The starting design is a 78-residue helical minibinder that lays its first and third helices against Cox17, the cytochrome c oxidase copper chaperone of Schizosaccharomyces. Every structure and binding outcome described here is predicted, and none has been measured.

Target sequence: MSEKMPASDASAVQQPEQEEKPKPCCACPETRKARDACLLESKNGPIECAKLIEAHRKCMAQYGYEV

Starting design: SSEEELERKEKIFIKLFKNLAKLLPKEEASKIIKNFLKLIEEKENEEDPEELLEFFSSLIDMITYMLLEIIEEKKKKG

Predicted complex (target, then binder):
Amino acid sequence: MSEKMPASDASAVQQPEQEEKPKPCCACPETRKARDACLLESKNGPIECAKLIEAHRKCMAQYGYEV
Amino acid sequence: SSEEELERKEKIFIKLFKNLAKLLPKEEASKIIKNFLKLIEEKENEEDPEELLEFFSSLIDMITYMLLEIIEEKKKKG
């Protein structure tokens, strides 16, 4: 008797169904993190971080979460 | 670490209010800030930290987009 559990490499190894539409709060986490970090450190936030704010807006627009 | 995330968003939000007050006339900024504070008050009884995170994340998005528009409009007048 073998207790070895070999990994199944059947066609089910494919990544599960990707959620192409995450929740608005959680969509675009990388641009959100960069924007928030800039705003926390910056003294003139919206002016200095405008490019990061715009990058996050563009990313959110890809999911239809535009303002 | 939901508590830490909320604290971070709160700090950002306060900074954004200060920037709004610098970029707009006092009366206009006050009206906008009052509206945001009313929305926050309506969430006063929310105890689910994920709901609060979603709510504050949405507020930050709205105010940052508003500020970006104000900054771009000021540039057009130059």

On the binder's first helix, R8, K11, I12 and L16 cover target L39 and L40, K9 pairs with target D36, and K15 hydrogen-bonds to the target backbone. On the third, E54 and S57 rest against target C25, and D61 forms salt bridges with target R32 and R35. Farther along, binder T64, Y65, L67, L68 and I71 meet a patch around target P46, I47 and I53. Each round alters the best design so far, called the template.

Under the first swaps, S58E and I71F, predicted affinity for the target goes up. Binder E58 reaches target C25, where serine had no lasting contact, and F71 offers a broader nonpolar face to target P46 and I47. Binder K15 and S57 also gain hydrogen bonds to the target backbone. Either swap could be responsible, and both enter the template.

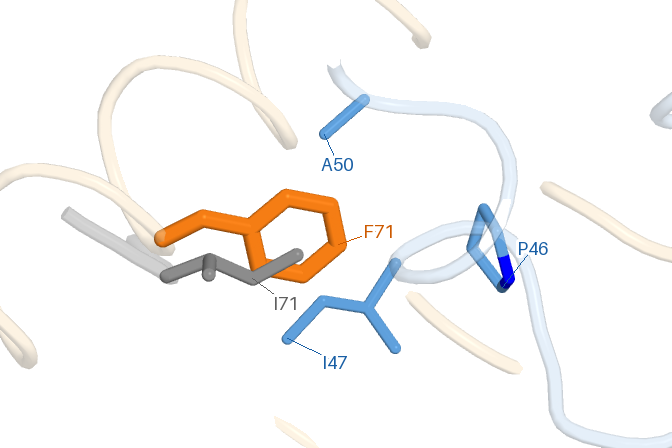
I71F beside target P46, I47 and A50, with the old side chain gray, the new one orange and target residues blue. Here and below, any dashes link polar atoms that lie close in one sampled model; the description keeps to bonds found in a majority of the models.

Grafting K9R, E54Q and F71L onto the template loosens its modelled grip. Binder R9 keeps its charge but loses the salt bridge to target D36, and neutral Q54 gives up the one to target K23. Binder L71 still meets target P46 and I47, while S57 and E58 slip off target C25. The lost charge pairs plausibly contribute, and the template stands.

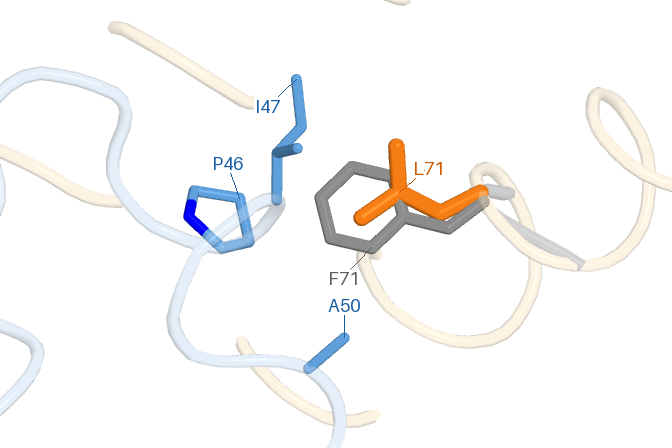
F71L beside target P46, I47 and A50.

S2V with R8F yields a binder predicted to grip far less firmly than the template. No reliable pose emerges, so only the old contacts offer clues. Binder S2 has no regular partner, whereas R8 lies against target L40, which makes the rigid ring at position 8 the likelier cause. Neither swap is kept.

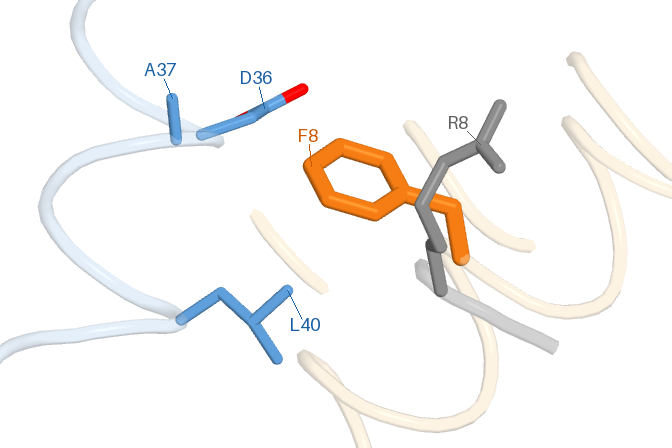
R8F near target D36, A37 and L40.

Under E3M and K15R, computed affinity holds steady. Binder position 3 stays out of the interface. Binder K15 donates hydrogen bonds to the backbone of target L39, L40 and S42, and R15 retains only the bond to L40. Either cation seems to suit the carbonyls exposed at the end of this target helix. The template is unchanged.

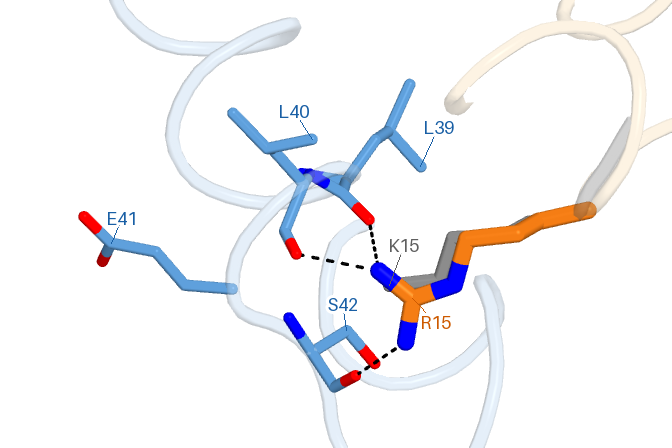
K15R beside target L39, L40, E41 and S42.

Adding D61Y and L68Q to the template greatly weakens its predicted grip, and the variant cannot be placed with confidence. Tyrosine removes the charge that binder D61 presents to target R32 and R35. Glutamine puts a polar amide where binder L68 nestles among target A50, I53, E54 and R57. Either loss could matter, and both swaps are dropped.

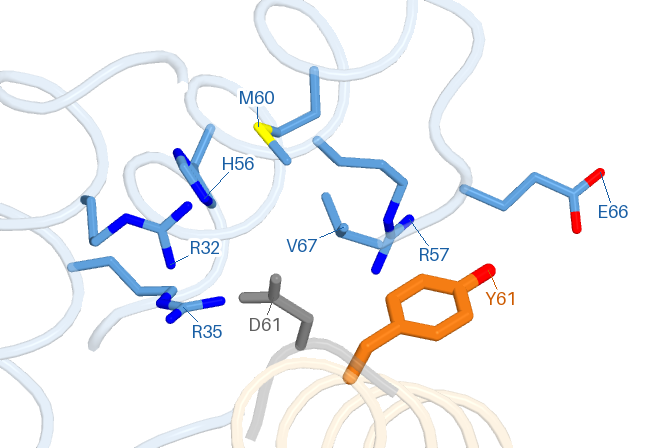
D61Y among target residues including R32, R35, H56 and V67.

S57T and D61V give a binder expected to hold the target much less firmly. Its pose is unresolved. In the template, binder S57 hydrogen-bonds to target R32 and the backbone of C25, one helical turn from the D61 salt bridges. Valine cannot pair with arginine, and threonine's extra methyl may crowd this polar cluster. The template stays.

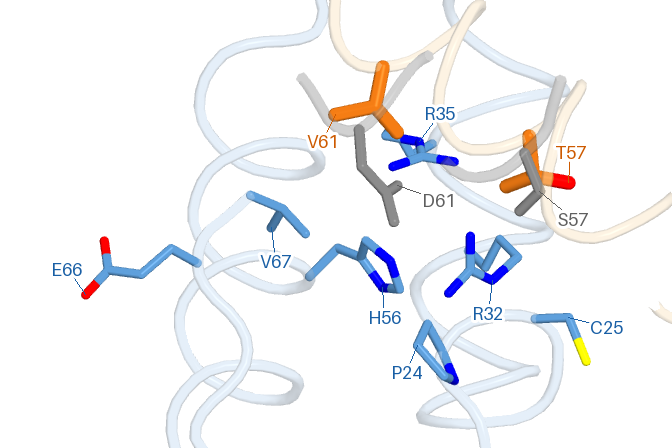
D61V and S57T near target P24, C25, R32 and R35.

With I12W, I60K and L67I, predicted affinity falls steeply, and no dependable complex forms in the model. Tryptophan may be too large for the place binder I12 fills against target D36, L39 and L40. Binder I60 only grazes target R35 and D36, but lysine there could repel the arginine. Branching at binder position 67 might also disturb the fit on target P46. All are discarded.

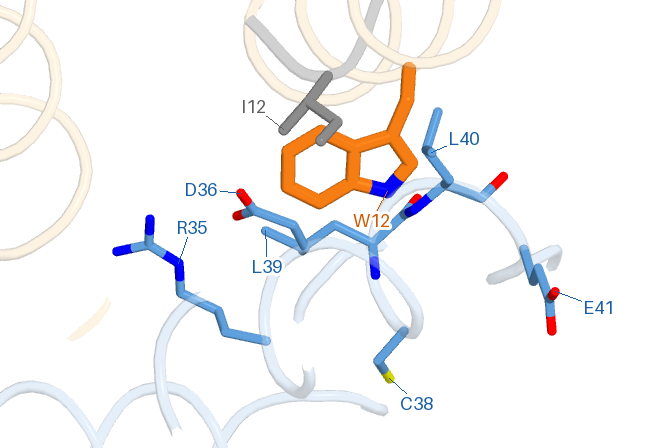
I12W, overlaid on the template's pose, near target D36, L39 and L40.

Grafting T64I and F71Q onto the template sharply loosens its computed grip. Binder I64 touches target R35 and L39 as well as threonine's partner I53, while Q71 keeps target I47 but loses P46. The pose shifts, taking binder N19 off target P46 and bringing binder K9 near the like charge of target R32. New contacts, including a salt bridge from binder E50 to target K23, apparently cannot make up for the old fit, and the template is retained.

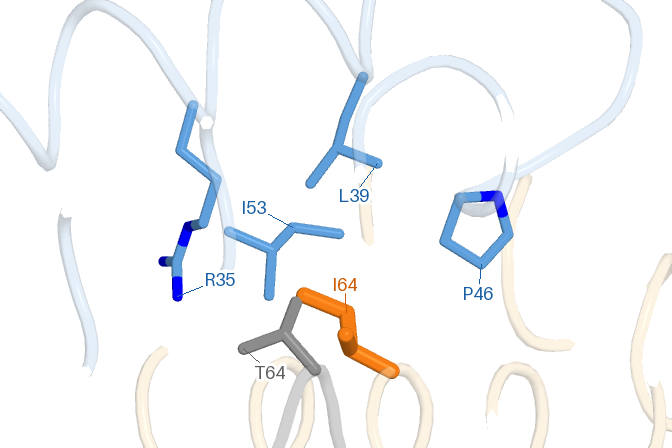
T64I among target R35, L39, P46 and I53.

I60L with Y65L produces a binder modelled to grip far less firmly. Binder position 60 still only brushes the target, and L65 leans on target R57 as tyrosine does. Elsewhere, binder S57 loses its hydrogen bonds to target C25 and R32, and binder K15 its bond to target L39. Those losses may contribute, but the local contacts do not explain so large a drop. Neither swap survives.

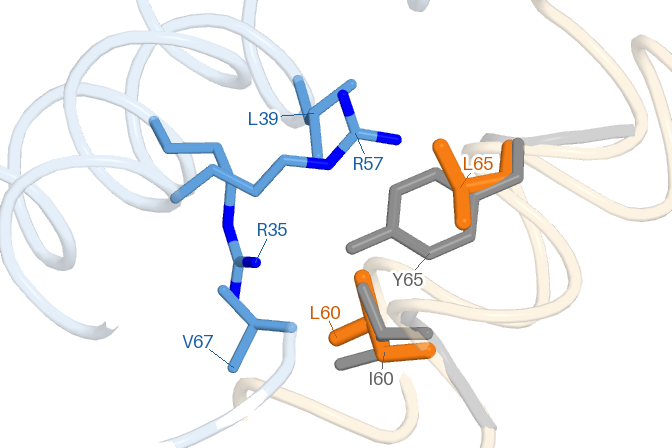
Y65L and I60L near target R35, L39, R57 and V67, with the old binder overlaid on the new pose.

Under I12M and L16D, expected affinity drops a long way, leaving no trustworthy pose. In the template, binder I12 and L16 share target L39, and L16 also reaches target P46. Burying aspartate against these nonpolar residues is probably costly, although methionine's part cannot be separated out. The pair is set aside.

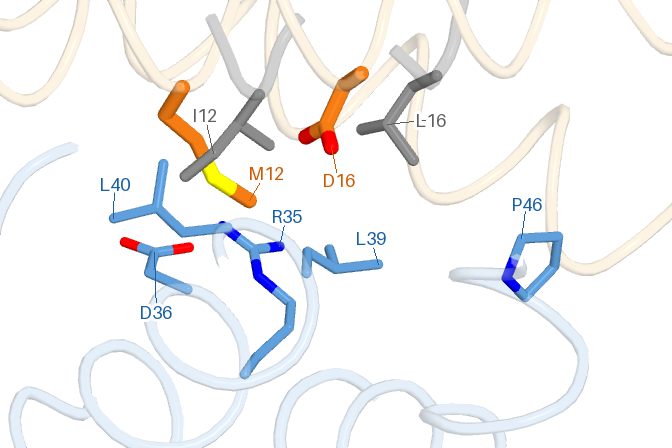
I12M and L16D facing target D36, L39, L40 and P46.

Bringing K11V, N19V and D61A into the template greatly slackens its predicted hold, and the binder's placement becomes uncertain. The valines may fail to reproduce the contacts of binder K11 with target L40 and binder N19 with target P46. Alanine at position 61 leaves target R32 and R35 without their acidic partner. The template remains.

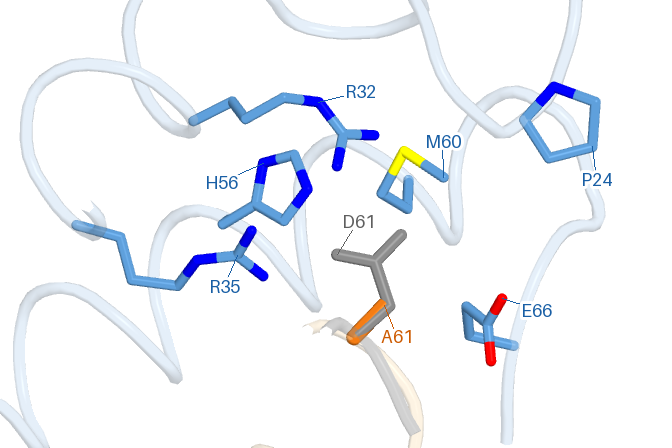
D61A, overlaid on the template's pose, near target R32, R35 and H56.

E58Q and L68I yield a binder computed to grip much less firmly, with no convincing pose. Both swaps look conservative. However, isoleucine branches closer to the backbone and may not fit where binder L68 lies against target I53 and its neighbours, while glutamine removes a charge beside target C25. The cause remains open, and neither is adopted.

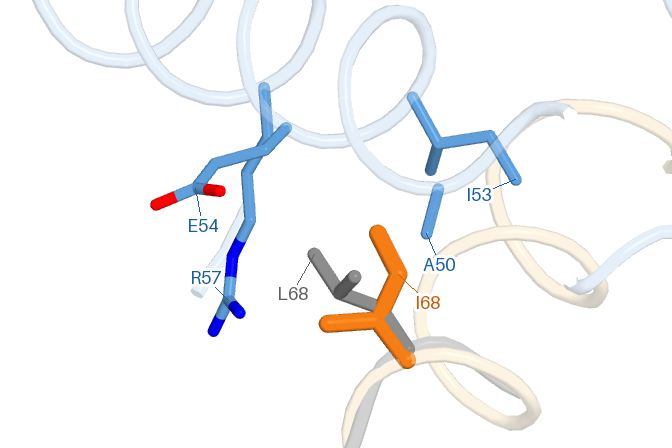
L68I, overlaid on the template's pose, beside target A50, I53, E54 and R57.

With K15Y, E54Y and D61W, modelled affinity plunges, and no clear binding arrangement is found. Aromatic rings replace the binder's lysine at the target helix end, its glutamate beside target K23 and its aspartate beside target R32 and R35. Bulk appears to be a poor substitute for these charges, and the template carries on unaltered.

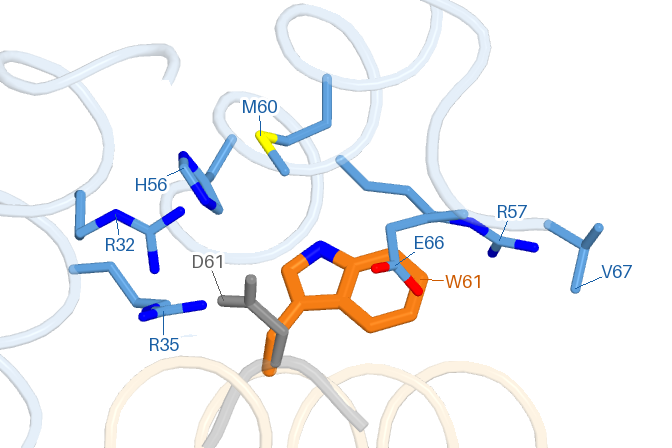
D61W, overlaid on the template's pose, near target R32, R35, M60 and V67.

Grafting K15R, K34N and Y65A onto the template improves its predicted grip. This time binder R15 keeps lysine's hydrogen bonds to the backbone of target L39, L40 and S42, while position 34 lies outside the interface. Binder A65 trades tyrosine's contact with target R57 for one with V67, which binder D61 now touches too. Since K15R brought no gain alongside E3M, a closer fit around the small alanine is a reasonable but unproven explanation. All three swaps join the template.

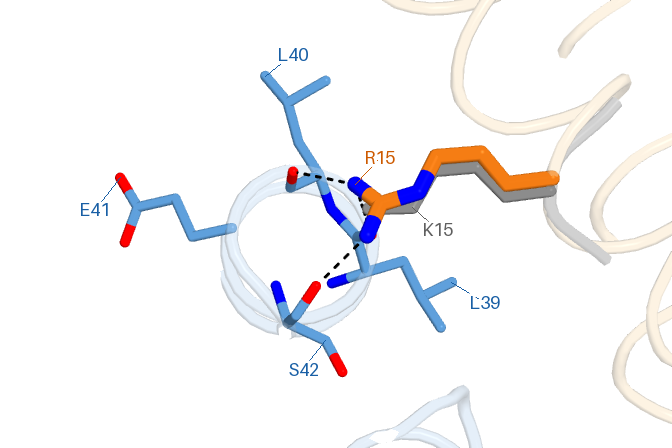
K15R alongside target L39, L40, E41 and S42.

E50K with L53S gives a binder predicted to grip more firmly than this new template. Neither position makes a steady contact with the target, before or after. Nearby, binder E54 gives up its salt bridge to target K23 and settles against target C26. The contacts do not readily explain the gain, which may be indirect. Both swaps are carried forward.

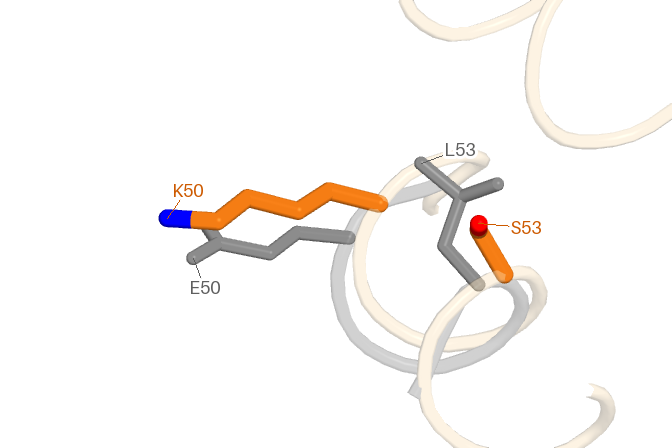
E50K and L53S, with no target residue close enough to be drawn.

Under I12H and R15F, computed affinity falls heavily, and the variant has no well-defined pose. Histidine brings a polar ring to the spot where binder I12 covers target L39 and L40. Phenylalanine's side chain cannot donate the hydrogen bonds that binder R15 makes to the target backbone. Either could undo the first helix's hold, and the template is kept.

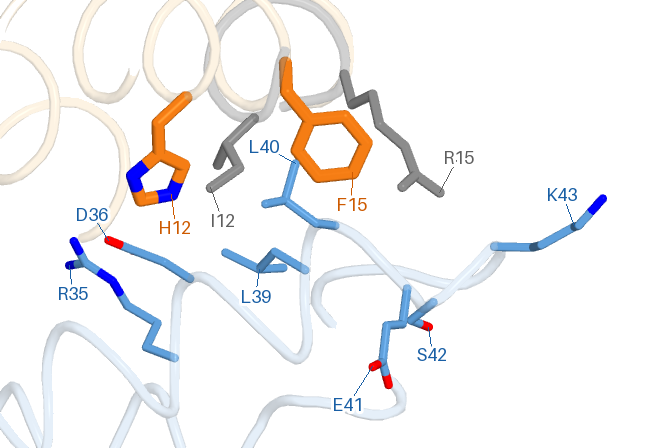
I12H and R15F near target D36, L39, L40 and S42.

The best design overall carries K15R, K34N, E50K, L53S, S58E, Y65A and I71F. It is predicted to bind far better than the starting design, through a confidently modelled interface.

Final design: SSEEELERKEKIFIRLFKNLAKLLPKEEASKIINNFLKLIEEKENEEDPKELSEFFSELIDMITAMLLEIFEEKKKKG

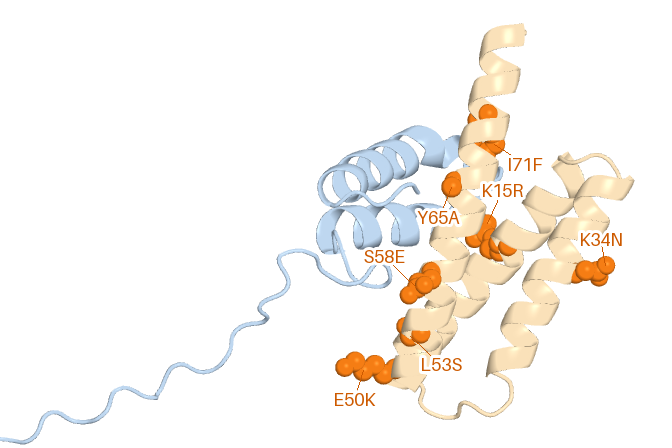
The whole final complex, with the target pale blue, the binder pale orange and side chains that differ from the start as orange spheres.

The predictions favor a binder that combines fitted nonpolar packing with a few well-placed charges, though swaps made in groups leave each position's role an inference. On the first helix, they favor aliphatic I12 and L16 over target L39, R8 beside target L40, K9 opposite target D36, and lysine or arginine at position 15 for the target's backbone carbonyls. On the third, they favor D61 facing target R32 and R35, small polar S57 and T64 on either side of it, and L68 on target I53. Glutamate at binder position 58, alanine at 65 and phenylalanine at 71 accompany predicted gains, meeting target C25, V67 and the P46–I47 patch respectively. They argue against removing the charge at binder position 61, placing polar side chains at 12, 16, 68 or 71, and introducing aromatic rings at 8, 12 or 15. Even exchanges between leucine and isoleucine deserve caution on this surface.